Substitutions in a nanobody against a corrinoid adenosyltransferase

The target is a Bacteroidota corrinoid adenosyltransferase, or possibly one domain of it: MKVYTKTGDDGTTSLIGGKRVKKNNPRLETYGTIDELNSYLGLIASYHISTAIDEFILDIQKKLMLVSSHIANEDKKIVLPDIEINDITIIENKIDELSESLPTLNSFVIPGGSQTAAFCNITRTVCRRAERNLISLNEIANVSALHIQYFNRLSDFLFVLGRYSFVSSNLKEIYWNGK

The starting binder is a 126-residue nanobody: QVQLQESGGGLVQAGGSLRLSCAASGGSLSNYNLAWFRQAPGKAREFAAGIAAPEGPTDYEDSVKGRFTISRDNAKNTMYLQMNSLKPEDTAVYYCAAGYYLPGRSLSYEYNYYYWGKGTQVTVSS

Backbone model:
């Protein structure tokens, strides 16, 4: 965590250190994509879909910081706190909870339609890129299977959250046949 | 959460057939992509066959195409794997798996599957 919070200098120093390899280092790509994802989660939280969702997003953001710390830990000498299998279960349960209030999956899926839903969809695409980054990194370094699973579930949560935010928005408006 | 239970494994001679079943409890499978993965001794778990919600399409690993047929019966909350022309290299523990049907999800990617059975042994003797 502290190594991560100092990386404004370290990320810049690595780039200033002048190695082209560092710019396209899979570890750096993964770290940067997770940082981007975390920023978009903050943006989604700023729409305040609900207090419970805001708190859940904050918990996700904290878990992403744990993953980022592990990704930055190249030499593996530092013992760091990490996500656990229960963190996967927690996301899976939230997906189930939100899905209960949504039309069936064989209904028309509406991507976007509001800023909140659109940013959930954008954030999902960033999360899927982070998962691909972890898979690529795992080819040359050991990446925890729990990390890959977490991002896989998180992208599903973002899809469901986008639908949920749209449906919740429609419930606040007078129903009309348009959209 | 959904719980999965495999059955139908066993010992069979090369060239023989088996039909695996995967029954679900605790939830309906109808909105799930379903798959069979297998793990031979000392090897990584690998995709064998998958079927998308609600009724397909299907996908198969090249080594089992034409010999294995995956199917689902959503009314019985059950998935099947018909395995014909079995070879000794098909010897493995076979796992059933289920994951939410979402746009862009590959049937062959193991991390797309949330729920897994405990596996059933298939042994093909030469």
């Amino acid at each position: 965590m502290k190594v991560y919070t100092k990386t404004g200098d370290d990320g810049t120093t690595s780039l200033i250190g002048g190695k082209r390899v560092k710019k396209n280092n899979p570890r750096l790509e993964t770290y940067g994509t997770i940082d981007e994802l975390n920023s978009y989660l903050g943006l989604i939280a700023s729409y305040h879909i609900s207090t419970a969702i805001d708190e859940f997003i904050l918990d996700i953001q904290k878990k992403l910081m744990l993953v980022s710390s592990h990704i930055a830990n190249e030499d593996k000498k530092i013992v760091l706190p990490d996500i656990e299998i229960n963190d996967i279960t927690i996301i899976e349960n939230k997906i189930d909870e939100l899905s209960e209030s949504l039309p069936t999956l064989n209904s028309f899926v509406i991507p976007g339609g509001s800023q909140t839903a659109a940013f959930c969809n954008i954030t999902r695409t960033v999360c899927r890129r982070a998962e691909r980054n972890l898979i690529s990194l795992n080819e040359i370094a050991n990446v925890s299977a729990l990390h890959i699973q977490y991002f896989n579930r998180l992208s599903d949560f973002l899809f469901v959250l986008g639908r949920y935010s749209f449906v919740s928005s429609n419930l606040k408006e007078i129903y009309w046949n348009g959209k | 959460q959904v719980q999965l239970q495999e059955s139908g494994g066993g010992l069979v001679q090369a060239g023989g057939s088996l039909r695996l079943s995967c029954a679900a409890s605790g939830g309906s499978l109808s909105n799930y992509n379903l798959a069979w993965f297998r793990q031979a001794p000392g090897k990584a778990r690998e995709f064998a066959a998958g079927i998308a919600a609600p009724e397909g399409p299907t996908d198969y690993e090249d080594s089992v195409k034409g010999r294995f047929t995956i199917s689902r019966d959503n009314a019985k909350n059950t998935m099947y794997l018909q395995m014909n022309s079995l070879k000794p290299e098909d010897t493995a523990v076979y796992y059933c798996a289920a994951g939410y049907y979402l746009p862009g999800r590959s049937l062959s990617y193991e991390y797309n599957y949330y729920y897994w059975g405990k596996g059933t042994q298939v042994t093909v003797s030469s």

The site is largely helical. Here the target offers hydrophobic Ile95 and Phe159 amid charged residues such as Arg124, Arg128, Glu131, Arg153 and Asp156, and the starting binder meets them mainly through its CDR3 loop. All structures and changes in binding come from computation, with nothing measured. Numbering runs sequentially along each chain and follows no antibody scheme. Each variant is compared with the parent, the best design up to that point.

1. Binder Tyr100 rests against target Ile95. Is a variant with arginine in place of Tyr100 predicted to be the better binder? Yes, by a large margin. Arginine keeps the Ile95 contact and adds a salt bridge to target Asp96. Its long stem and charged tip probably suit a spot where a hydrophobic residue adjoins an acid. This variant becomes the parent.

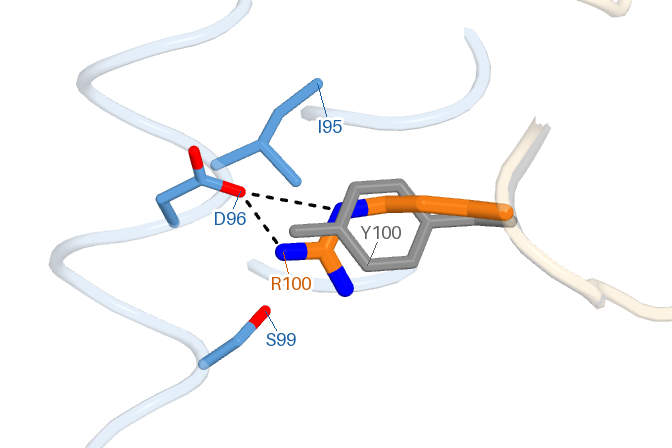
Arginine in place of Tyr100 near target Ile95, Asp96 and Ser99, with the old side chain gray, the new one orange and target residues blue. The close-ups each come from a single predicted structure, whose polar contacts are dashed; only those that persist from model to model count as bonds in the text.

2. Do glycine in place of Ala52, histidine in place of Arg100 and asparagine in place of Leu102 improve binding? Ala52 has no lasting target contact, Arg100 holds target Ile95 and Asp96, and Leu102 lies against target Asp156 and Phe159. Yes, predicted binding goes up. His100 trades the salt bridge for a hydrogen bond to target Ser99 and packs against Ile95, Phe159 and Val160. Asn102 hydrogen bonds to target Arg124, Ser155 and Asp156, suggesting that an amide fits these polar neighbors. Gly52 makes no steady contact, while the binder's CDR1 gains hydrogen bonds. The credit cannot be divided, and all three carry forward.

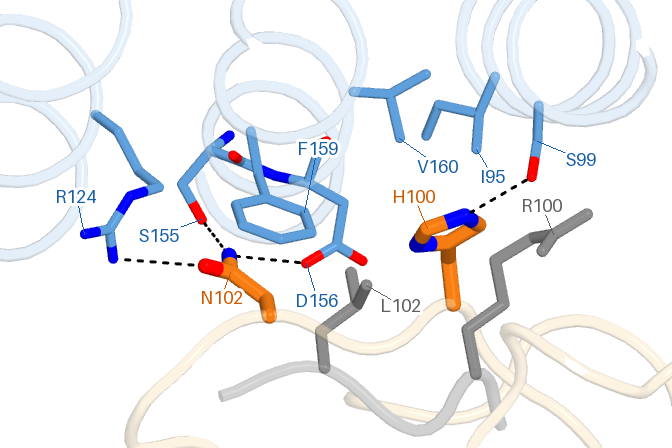
Histidine in place of Arg100 and asparagine in place of Leu102, with target Ile95, Ser99, Arg124, Ser155, Asp156, Phe159 and Val160.

3. Binder Arg105 forms salt bridges with target Glu131 and Asp156 and bonds to the Asn152 backbone, but sits near the like charge of Arg128. With tyrosine in place of Arg105, would binding stay the same? No, it is predicted to decrease. Tyrosine hydrogen bonds to target Asn152, Ser155 and Asp156, yet the salt bridges go, as do some CDR1 hydrogen bonds. The stiff ring may shift the binder's seating. The parent stays.

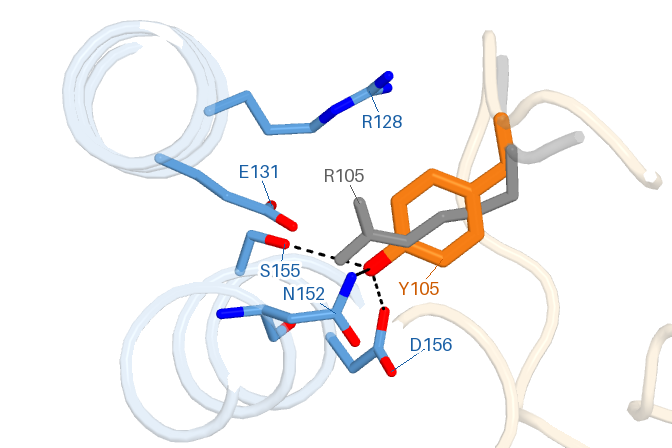
Tyrosine in place of Arg105, with target Arg128, Glu131, Asn152, Ser155 and Asp156.

4. What do arginine in place of Tyr101 and asparagine in place of Tyr114 do to affinity? Tyr101 lies against target Leu105 and Phe159, while Tyr114 covers target Glu92, Ile95 and Arg153 and hydrogen bonds to Asp156. They sharply reduce predicted affinity. Arg101 finds the backbone of target Leu105 and Ser107 but leaves Phe159, and Asn114 retains only Arg153. Lost aromatic packing is a likely cause, at either position or both. Neither is kept.

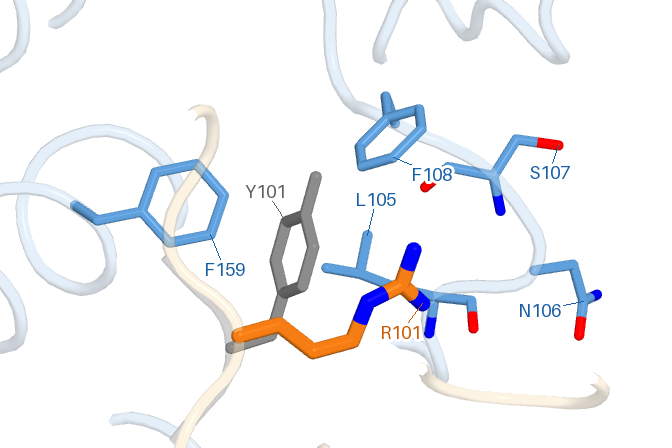
Arginine in place of Tyr101, with target Leu105, Asn106, Ser107, Phe108 and Phe159.

5. Is a variant with isoleucine in place of Pro57 and leucine in place of Tyr111 expected to bind better? Pro57 has no stable contact, and Tyr111 touches target Ile148 and bonds through its backbone to Arg153. Yes, it is predicted better. Ile57 reaches target Phe108, and neighboring CDR2 residues engage target Asn106 and Ser107. Leu111 keeps the backbone bond and settles against target Gln149 and Asn152. The wider footprint may explain the gain, though neither substitution is tested alone. Both join the parent.

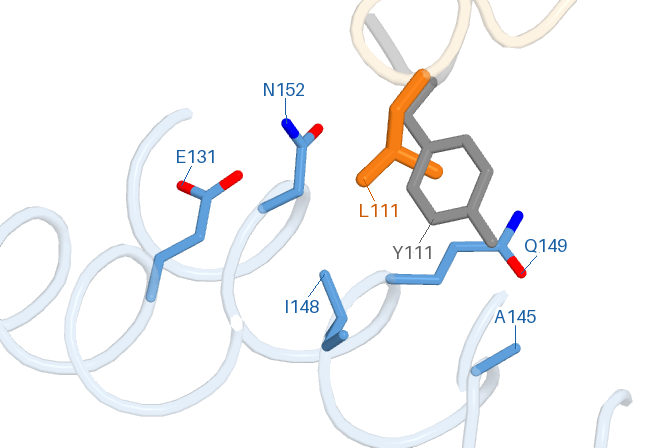
Leucine in place of Tyr111, with target Glu131, Ala145, Ile148, Gln149 and Asn152.

6. Binder Arg105 still pairs with target Glu131 and Asp156, close to Arg128. Does glutamine in place of Arg105 improve binding? No, predicted binding stays about the same. Glutamine makes just a hydrogen bond to target Asp156, so the salt bridges appear dispensable. Perhaps repulsion from Arg128 offsets their value, and the tyrosine's trouble lies more in shape than in missing charge. Arg105 remains.

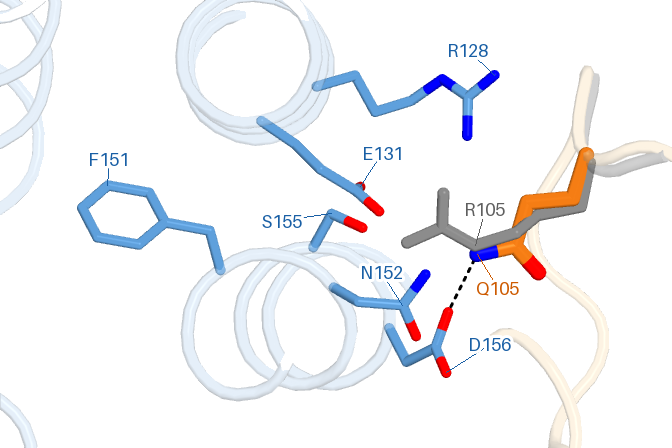
Glutamine in place of Arg105, with target Arg128, Glu131, Asn152, Ser155 and Asp156.

7. Would binding hold steady with alanine in place of Ile57, threonine in place of Asn102 and tyrosine in place of Leu111? The outgoing residues touch, in turn, target Phe108; Arg124, Ser155 and Asp156; and Gln149, Asn152 and Arg153. No, it is expected to fall. Ala57 loses Phe108, Thr102 gains Phe159 but hydrogen bonds only to Asp156, and Tyr111 keeps only its backbone bond to Arg153. Any of these losses could contribute, and the parent stands.

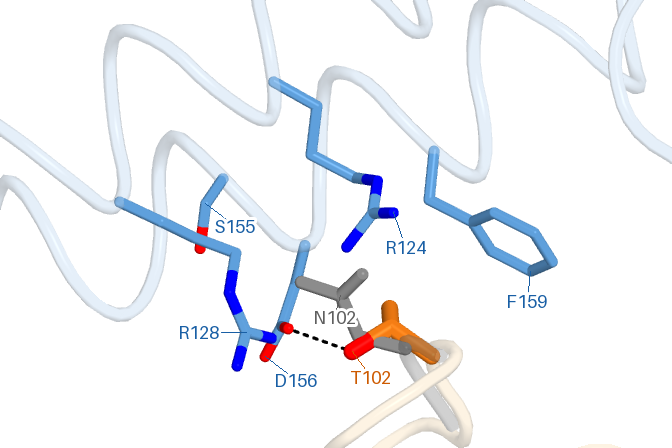
Threonine in place of Asn102, with target Arg124, Arg128, Ser155, Asp156 and Phe159.

8. What happens to affinity with arginine in place of Asn102 and aspartate in place of Tyr113? Asn102 bonds to target Arg124, Ser155 and Asp156, whereas Tyr113 only grazes target Arg153. Predicted affinity drops steeply. The variant cannot be placed reliably on the target, so its contacts are unknown. A long cation near target Arg124 and Arg128 might be crowded and repelled, but the aspartate could also contribute. Both are dropped.

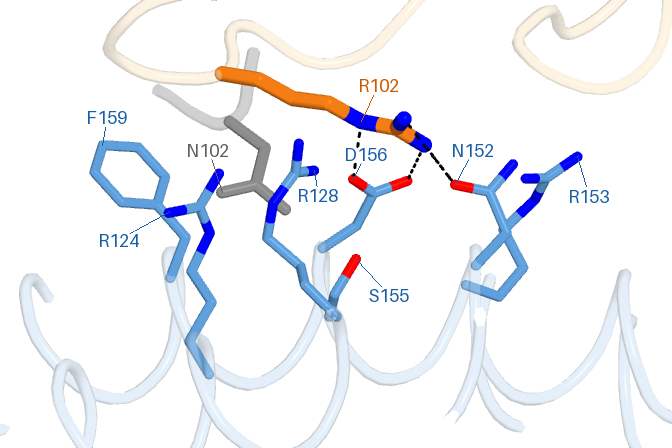
Arginine in place of Asn102, with target residues including Arg124, Arg128, Ser155 and Asp156.

9. Binder Tyr113 makes only glancing contact with target Arg153. Is a variant with tryptophan in place of Tyr113 predicted to bind better? No, it is predicted worse. The larger ring gains nothing, while binder Asn31 loses its packing on target Leu105 and binder His100 leaves target Phe159. Local contacts do not explain this, although the loop may shift. Tyr113 stays.

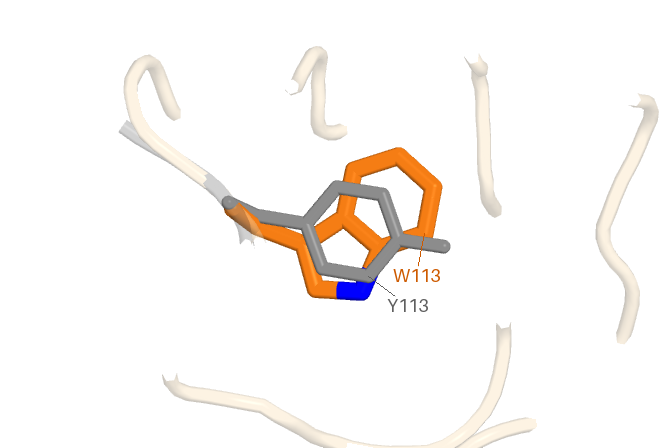
Tryptophan in place of Tyr113, with no target residue near enough to draw.

10. Do lysine in place of Tyr101, phenylalanine in place of Tyr114 and phenylalanine in place of Tyr115 strengthen binding? Tyr101 lies against target Leu105 and Phe159, and Tyr114 and Tyr115 hydrogen bond to target Asp156 and Asp96, respectively. No, modelled binding is far worse. No dependable arrangement of the complex emerges. Removing a packing ring along with hydroxyls that can bond to acids may be too much at once. None carries forward.

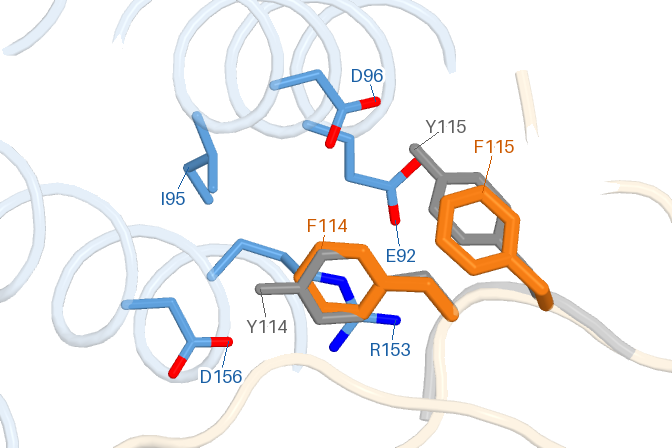
Phenylalanine in place of Tyr114 and of Tyr115, with target Glu92, Ile95, Asp96, Arg153 and Asp156.

11. With tryptophan in place of Ser30, valine in place of Tyr32 and isoleucine in place of Asn102, would binding be unchanged? Ser30 touches target Thr104, Tyr32 bonds to target Asp96, and Asn102 bonds to target Arg124, Ser155 and Asp156. No, a large decrease is predicted. How this variant would sit is uncertain. Isoleucine cannot supply the amide's hydrogen bonds, but the CDR1 substitutions could matter as much. The parent is retained.

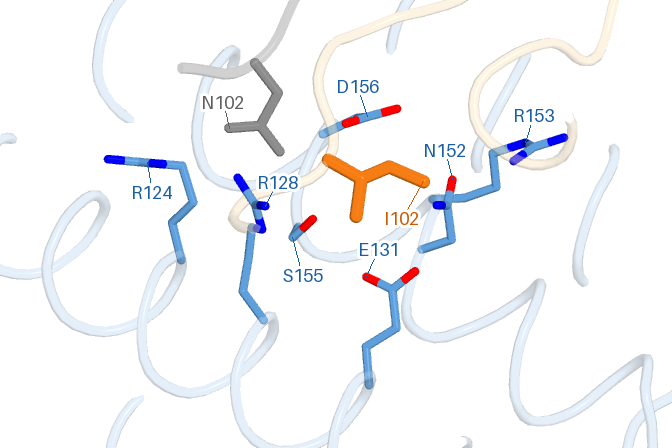
Isoleucine in place of Asn102, laid onto the parent's pose, with target residues including Arg124, Ser155 and Asp156.

12. Binder Tyr109 just brushes target Ile135. What does glutamate in place of Tyr109 do to affinity? It raises the predicted affinity. Glu109 has no persistent target contact, so the contacts offer no explanation. Longer-range attraction to the site's arginines is only a possibility. This variant becomes the parent.

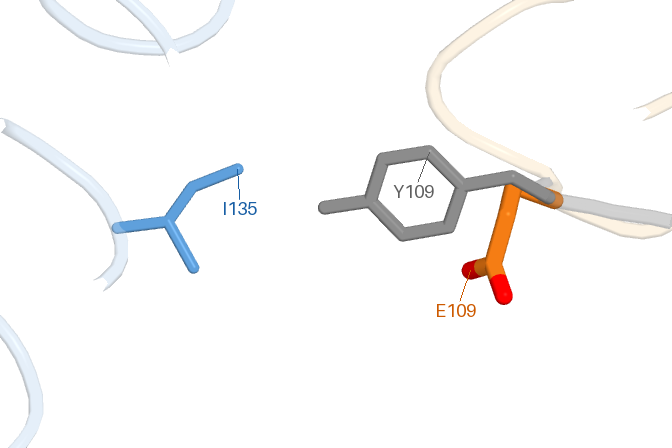
Glutamate in place of Tyr109, with target Ile135.

13. Is a variant with leucine in place of Tyr101 and isoleucine in place of Asn112 computed to bind better? Tyr101 rests on target Leu105 and Phe159, and Asn112 hydrogen bonds to target Asn152. No, it is predicted worse. Leu101 keeps both partners, but Ile112 loses the hydrogen bond, and binder Asn31 and Ala53 no longer pack against target Leu105. The missing bond or looser packing could be responsible. Neither substitution is kept.

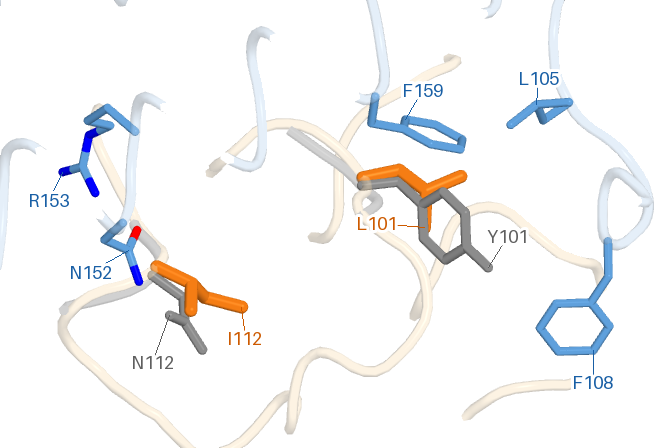
Leucine in place of Tyr101 and isoleucine in place of Asn112, with target Leu105, Phe108, Asn152, Arg153 and Phe159.

14. Binder Tyr32 hydrogen bonds to target Asp96. Does phenylalanine in place of Tyr32 help binding? No, predicted binding is much the same. The bond disappears and the ring only skims Asp96. That bond seems to add little, perhaps because binder Tyr115 also serves this acid. The parent keeps Tyr32.

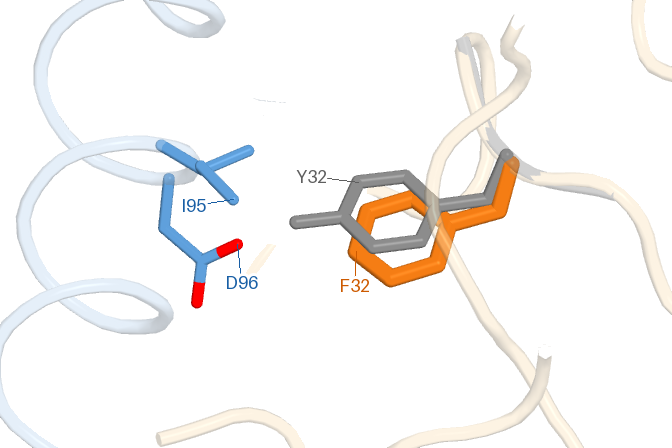
Phenylalanine in place of Tyr32, with target Ile95 and Asp96.

15. Binder His100 nestles against target Ile95, Phe159 and Val160 and bonds to Ser99. If valine in place of His100 were the only difference, would binding remain the same? No, it is predicted to fall sharply. Valine touches target Ile95, Asp156 and Val160 but loses Phe159 and Ser99, and binder Tyr114 loses its bond to target Asp156. This position probably needs reach and a well-placed polar group, which histidine and arginine both offer. His100 stays.

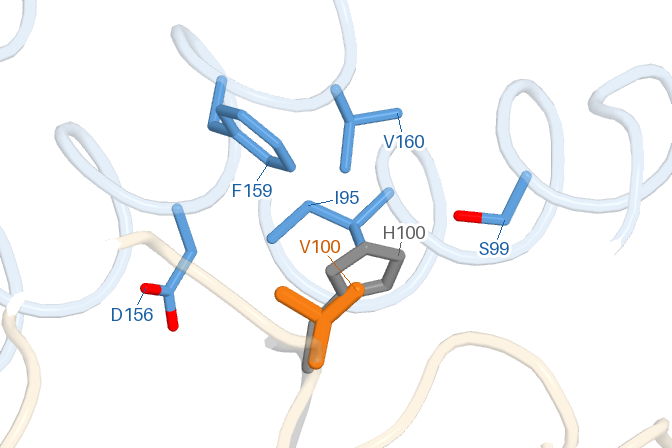
Valine in place of His100, with target Ile95, Ser99, Asp156, Phe159 and Val160.

16. What do glutamine in place of Tyr101, serine in place of Gly104 and phenylalanine in place of Leu111 do to affinity? The outgoing residues meet, in turn, target Leu105 and Phe159; Arg128; and Gln149, Asn152 and Arg153. They reduce predicted affinity. All those partners remain, and Phe111 adds target Ile148, although binder Asn31 loses packing on target Leu105. The contacts do little to explain the decline, and the parent stands.

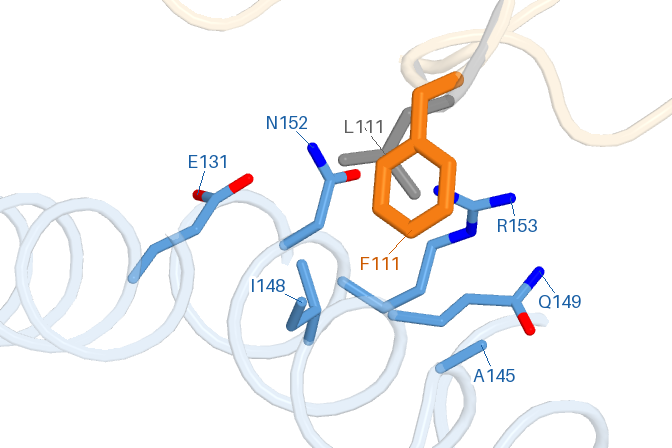
Phenylalanine in place of Leu111, with target Glu131, Ala145, Ile148, Gln149, Asn152 and Arg153.

The best design is variant 12, predicted to bind far better than the start, with a confidently modelled interface. It carries Gly52, Ile57, His100, Asn102, Glu109 and Leu111: QVQLQESGGGLVQAGGSLRLSCAASGGSLSNYNLAWFRQAPGKAREFAAGIGAPEGITDYEDSVKGRFTISRDNAKNTMYLQMNSLKPEDTAVYYCAAGHYNPGRSLSEELNYYYWGKGTQVTVSS

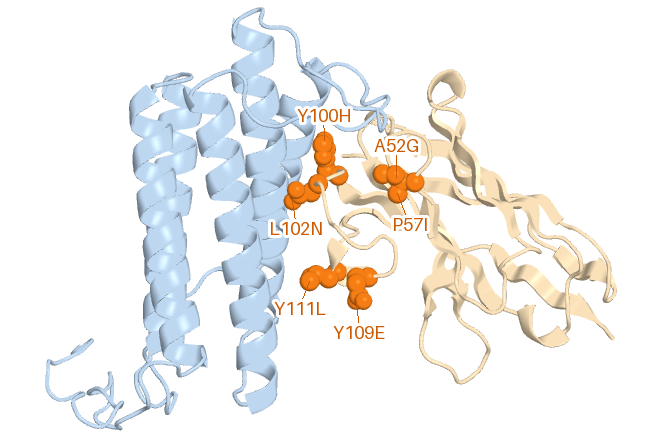
The final complex, with the target pale blue, the binder pale orange and side chains that differ from the start as orange spheres.

What, then, does this target want? The predictions favor a CDR3 that combines packing with well-placed polar groups. The clearest case is binder position 100, where histidine or arginine covers target Ile95 while reaching a polar partner. They also favor a small amide at 102, facing target Arg124, Ser155 and Asp156, and tyrosines at 101 and 114 for packing. Aliphatic side chains appear to suit 57, against target Phe108, and 111, against target Gln149 and Asn152. The evidence for 57, 101, 102, 111 and 114 comes only from combined substitutions.

Elsewhere in the binder, the predictions accept arginine or glutamine at 105 and either tyrosine or phenylalanine at 32, and they prefer glutamate at 109 for reasons unknown. They argue against valine at 100, tyrosine at 105 and tryptophan at 113, and more tentatively against replacing Tyr101 or Asn102.